Student: The surface this minibinder is to cover on a Pseudomonadota flavin reductase combines helices, strands and loops.
The target is: MTTTGSDLSFREAMSCLGAAVNVVTSAGSAGRLGFTATAVCSVSDQPPTLIVCMNRSSAQNEGVKSNGVLCVNTLSHEQQDLGAVFAGMTQARSEERFLGASWSTLATGAPVLHGSLASFDCEIERVIEVGTHSVFVCSVLDVATNRTGESLVYFRRRYCATQGFDGS
The starting binder is: SLYYRTVRKAEKTAKEIEAIAEELGDEEVNKLADDYRDALNNLQDFGNIPESGPPEEVEKAAKYLEEVAKKFAKAVKRAQ

The predicted pose of the binder on its target:
Amino acid sequence: MTTTGSDLSFREAMSCLGAAVNVVTSAGSAGRLGFTATAVCSVSDQPPTLIVCMNRSSAQNEGVKSNGVLCVNTLSHEQQDLGAVFAGMTQARSEERFLGASWSTLATGAPVLHGSLASFDCEIERVIEVGTHSVFVCSVLDVATNRTGESLVYFRRRYCATQGFDGS
Amino acid sequence: SLYYRTVRKAEKTAKEIEAIAEELGDEEVNKLADDYRDALNNLQDFGNIPESGPPEEVEKAAKYLEEVAKKFAKAVKRAQ
């Protein structure tokens, strides 16, 4: 790694930490909302708990807080386009973002993505504000999983697919 | 960083645009104010992936925001 003022940044360094791509969805009093996120982490097994970090500048941030629920939908390698839509990389807005896929619900009413590798349906237990982002601490109420597919990964600011080694 | 500077500048501009549009009540002015807010909302969602927002995409979004602001300013002059 070379050090220059323009080439070294926190965001660039974080892009080397390959991360699964998720579409985080919500529904409730603020309507259906969704955003693409990589900052998702398991916290506890008992009780089942995860965190999601969300940009406080996002227009959807207050809506997710008001809805009080979210679903983490972990994308398969075939869902790159959906990831781009919910990341704001297209012209699609609000409900238009949902048109490119099929959705159901589990316990909370948050949209659950058909074809995701996994979906974690959650209530938001608390919100911690940290600089530019909110940390949502979430109780997982229900899950759905899909046994097939490779993970969509964000690495060095590109979408990649996982690939097992030969014989894996 | 370029992303956060761009977002902060656009947020300030959006508030100014919306205040003017609310005062005037003109159909074209209101549409352009909505277009500006929509473009800003898309840019803001880049930051939901802390490591995202590649410079070329941020520059492209910033250029589009500038073009909408120019159209807005012209529409305001026509409405006055």

Tutor: Every structure and outcome here is computed from a model of the interface, not measured. Each mutant is compared with the best design so far, the reference.

Student: Does G to S at position 47, in the binder's second helix, lose affinity?

Tutor: Yes, predicted affinity falls. Neither version settles into a reliable pose, so contacts cannot say why.

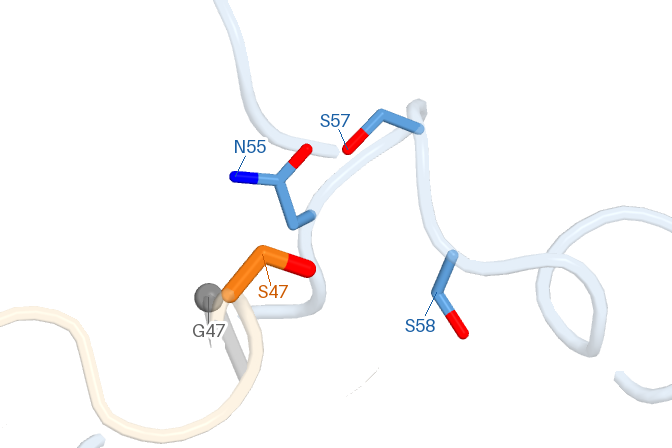
G to S at position 47 with target N55, S57 and S58; old side chains are gray, new ones orange and target residues blue. The close-ups each come from a single predicted structure, whose polar contacts are dashed; the discussion ignores those that don't recur across predictions.

Student: Would Y to V at position 4, in the first helix, bind less well?

Tutor: Yes, less well in the model. Valine gives up a ring and a hydroxyl, but with both placements uncertain, the cause stays open.

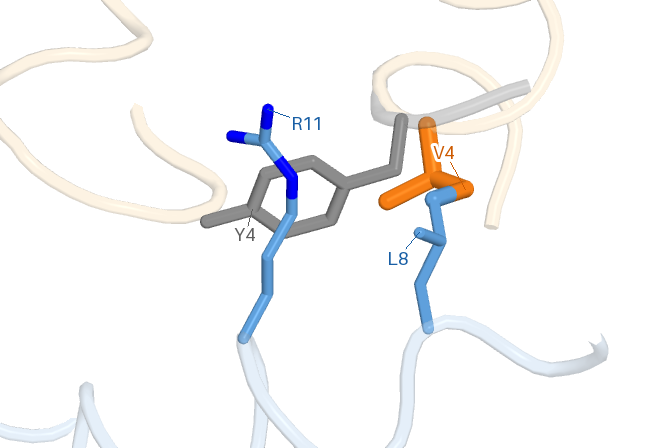
Y to V at position 4 with target L8 and R11, the old binder overlaid on the new pose.

Student: Where does N to F at position 41, in the second helix, land?

Tutor: Above the reference in the predictions, so it is carried forward. The binder now has a credible pose, with F41 against target A59, Q60, S94 and R97. The ring probably offers a broad packing surface that asparagine lacks.

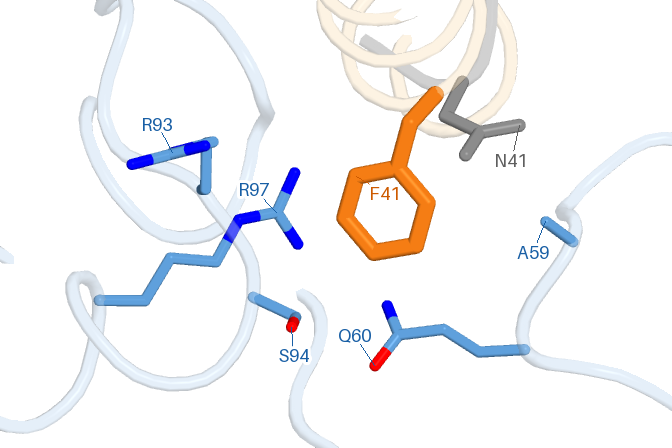
N to F at position 41 with target A59, Q60, S94 and R97.

Student: Is N to S at position 48 better, worse or a tie?

Tutor: Worse, as computed. At the end of the second helix, N48 rests against target F35 and hydrogen-bonds to the backbone of target N55. Serine may be too short to do both, and the pose becomes uncertain.

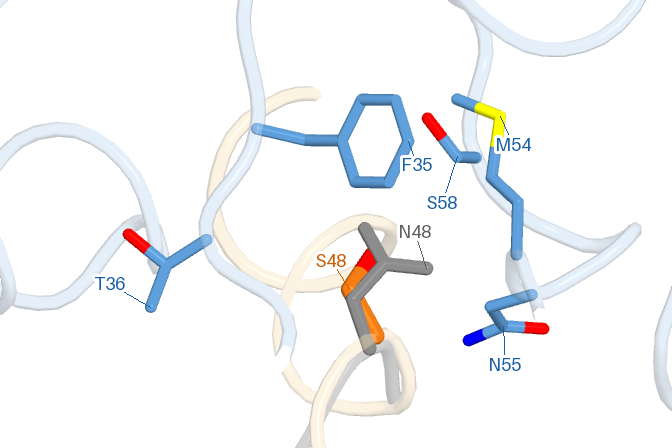
N to S at position 48 with target F35 and N55.

Student: Which binds more tightly, the reference or Q to T at position 44?

Tutor: The reference, by a large predicted margin. Q44 lies against target S57 and hydrogen-bonds to its backbone, while its own backbone bonds to target N55. The mutant cannot be placed reliably; short, branched threonine may lack the reach and suit the helix poorly.

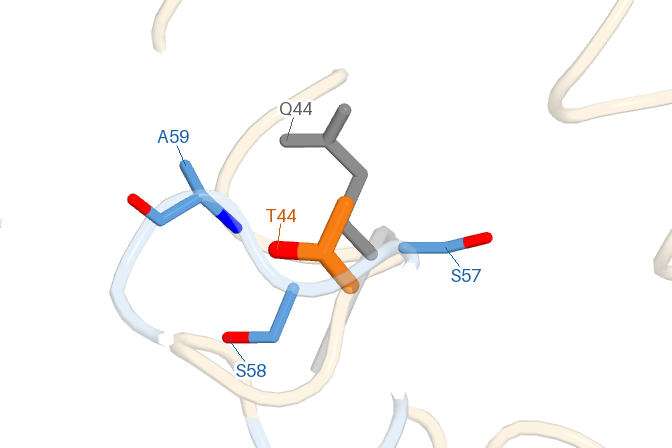
Q to T at position 44 with target S57, S58 and A59, overlaid on the earlier pose.

Student: Does N to S at position 42 hurt binding?

Tutor: Yes, predicted binding suffers badly. From the second helix, N42 touches target G88 and hydrogen-bonds to target R97 and the T90 backbone. Serine probably cannot span these partners, and no dependable pose remains.

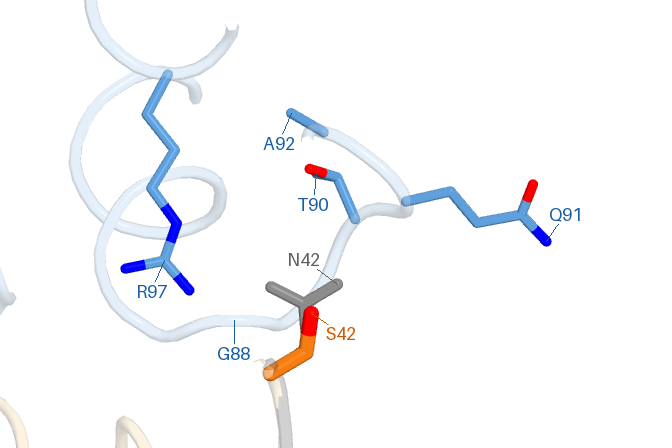
N to S at position 42 with target G88, T90 and R97, overlaid on the earlier pose.

Student: Does N to D at position 48 cost affinity?

Tutor: Yes, a large loss is predicted, with no clear docking. Aspartate matches asparagine in size, but its side chain cannot donate a hydrogen bond to the target's N55 backbone, and its charge may be unwelcome beside F35.

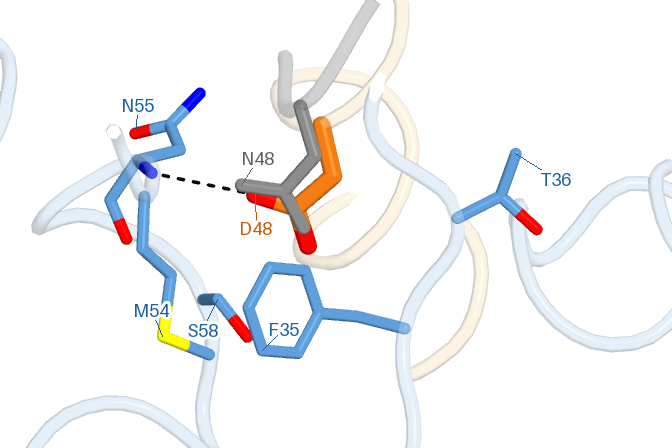
N to D at position 48 with target F35 and N55.

Student: Would F to G at position 46 weaken binding?

Tutor: Yes, greatly, according to the model, which no longer places the binder with confidence. F46 leans on target M89. Glycine removes that side chain and may also loosen the second helix.

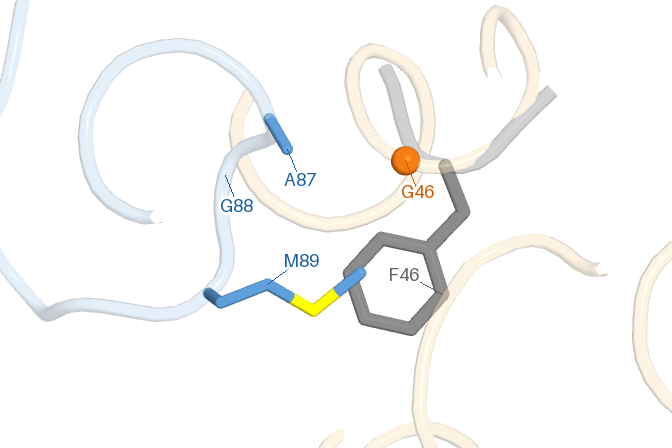
F to G at position 46 with target A87, G88 and M89.

Student: Where does Q to K at position 44 rank?

Tutor: Below the reference in predicted binding, with an uncertain pose. Lysine costs less than threonine, perhaps because it retains length, but both lack the amide that glutamine offers target S57.

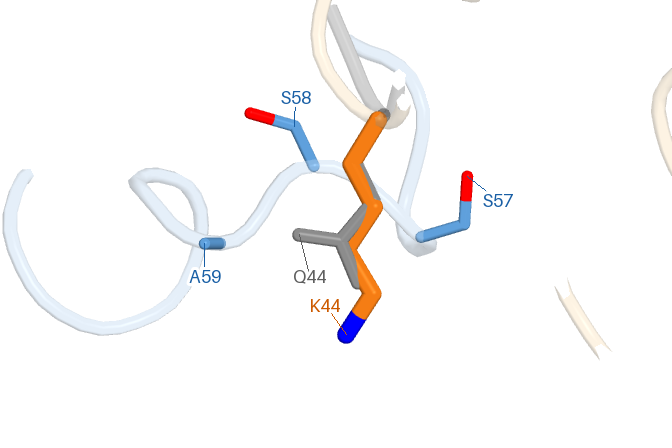
Q to K at position 44 with target S57, S58 and A59.

Student: Better, worse or a tie for D to V at position 38?

Tutor: Far better in the predictions, and it joins F41 in the reference. In the second helix, D38 forms a salt bridge with target R93, whereas valine nestles against target Q91 and R93. Binder D34 takes up the salt bridge, N42 gains a hydrogen bond to the target's A92 backbone, and binder P54 meets target R157, though F41 leaves target A59. The gain plausibly comes from adding nonpolar packing while R93 keeps a charged partner.

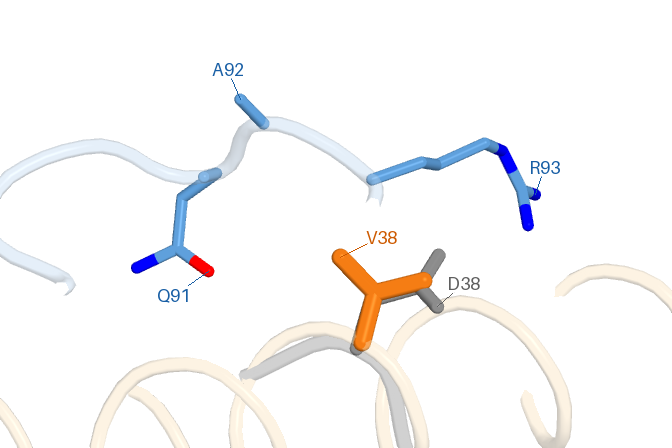
D to V at position 38 with target Q91, A92 and R93.

Student: Between E at position 41 and the reference's F, that is, F to E at position 41, which binds more tightly?

Tutor: The reference is expected to, by far. Glutamate touches only target A59, abandoning Q60, S94 and R97, and binder P54 loses target R157. Despite the nearby arginine, this site seems to prefer a ring to a negative charge.

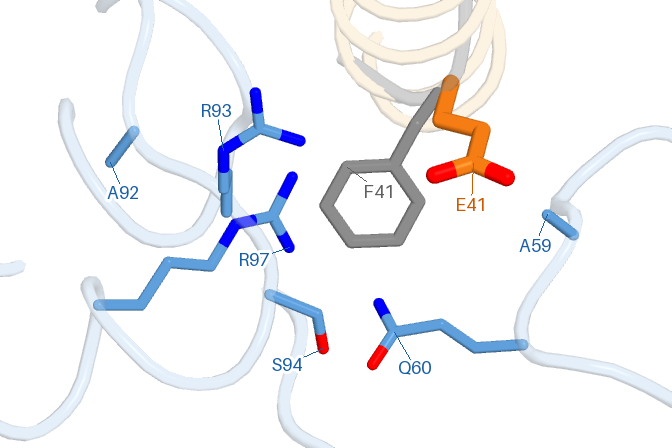
F to E at position 41 with target A59, Q60, S94 and R97.

Student: Does E to D at position 51 harm binding?

Tutor: No, predicted binding is essentially unchanged, and E51 stays. This loop residue trades contacts with target M14, S15 and Y154 for contact with R11 and a salt bridge to R157, apparently an even exchange.

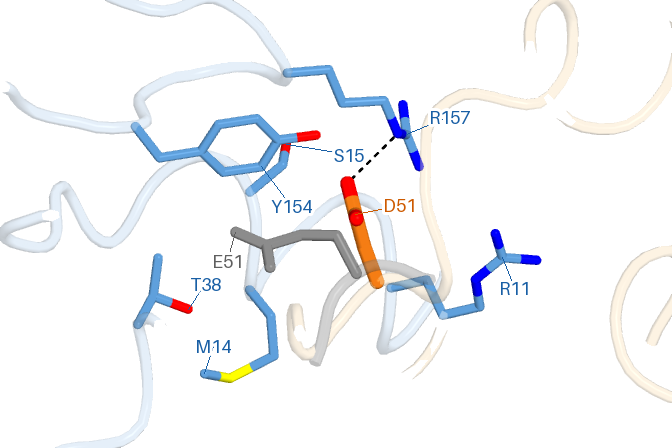
E to D at position 51 with target R11, M14, S15, Y154 and R157.

Student: Is affinity lost with N to H at position 48?

Tutor: Yes, modelled affinity drops sharply. Histidine sits against target M89 and Y154, giving up F35 and the N55 backbone bond. Binder Q44 also loses its bond to N55, and binder E51 leaves target M14 and Y154. The ring may be too bulky for asparagine's niche.

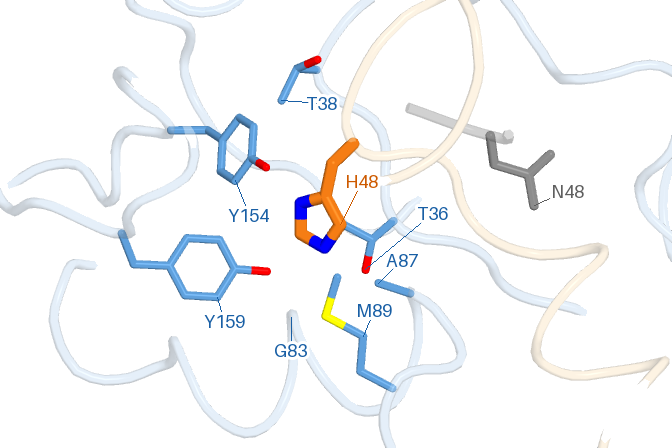
N to H at position 48 with target M89 and Y154, the old binder overlaid on the new pose.

Student: Would S to N at position 1 bind less well?

Tutor: No, about as well by prediction, so the reference stands. Serine at the binder's tip has no consistent partner, while asparagine touches and hydrogen-bonds to target D7. A bond from a mobile chain end may be worth little.

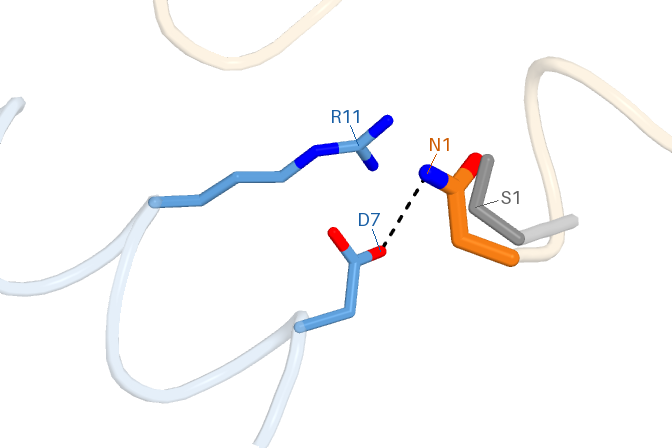
S to N at position 1 with target D7 and R11.

Student: Where does F to L at position 46 land?

Tutor: Above the reference, as computed, and it is kept. Phenylalanine lies against target G88 and M89; leucine instead has a backbone-to-backbone hydrogen bond with target A87. Binder Y4 gains hydrogen bonds to target N55 and T132, while binder Y3 swaps its N55 bond for contact with target S57. The backbones of binder Q44 and G47 lose bonds to target N55 and H133, respectively. Leucine may let the helix sit closer while supporting it better than glycine, though so many shifts obscure the cause.

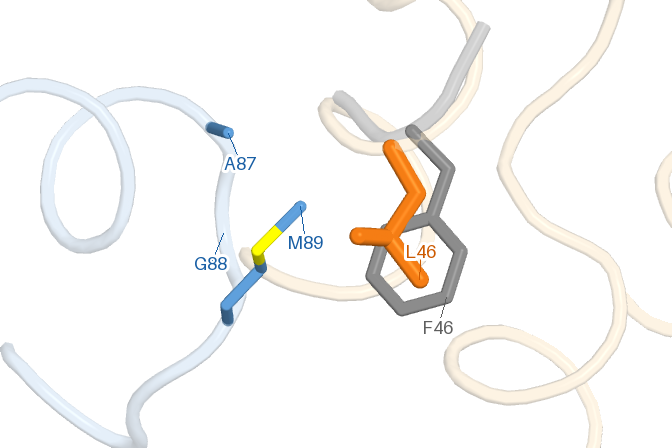
F to L at position 46 with target A87, G88 and M89.

Student: Which design is best overall?

Tutor: The one carrying V38, F41 and L46, with a confident modelled interface and far better predicted binding than the start.
Its sequence is: SLYYRTVRKAEKTAKEIEAIAEELGDEEVNKLADDYRVALFNLQDLGNIPESGPPEEVEKAAKYLEEVAKKFAKAVKRAQ

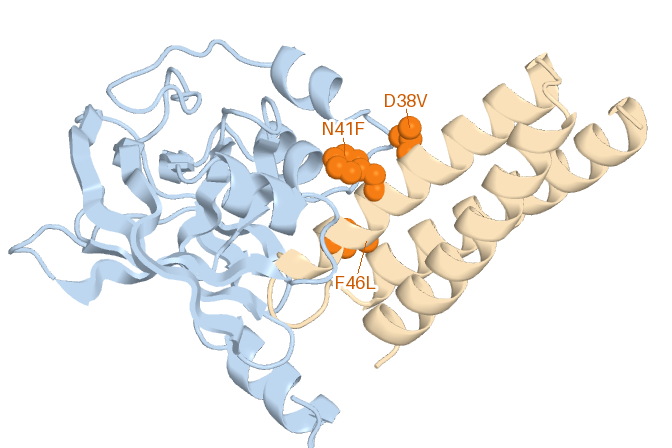
The final complex, with the target pale blue, the binder pale orange and side chains differing from the start as orange spheres.

Student: What does this target want from a binder?

Tutor: The predictions favor an interface carried by the binder's second helix. They prefer valine at 38 against target R93, an aromatic ring at 41 against target Q60, S94 and R97, and leucine at 46 beside target A87. Amides at 42, 44 and 48 bond to the target's backbone, while binder D34 and D45 pair with R93 and R97. They favor keeping Y4 and G47, and avoiding serine at 42, threonine or lysine at 44, glycine at 46, acids at 41 or 48, and a shorter or bulkier residue at 48.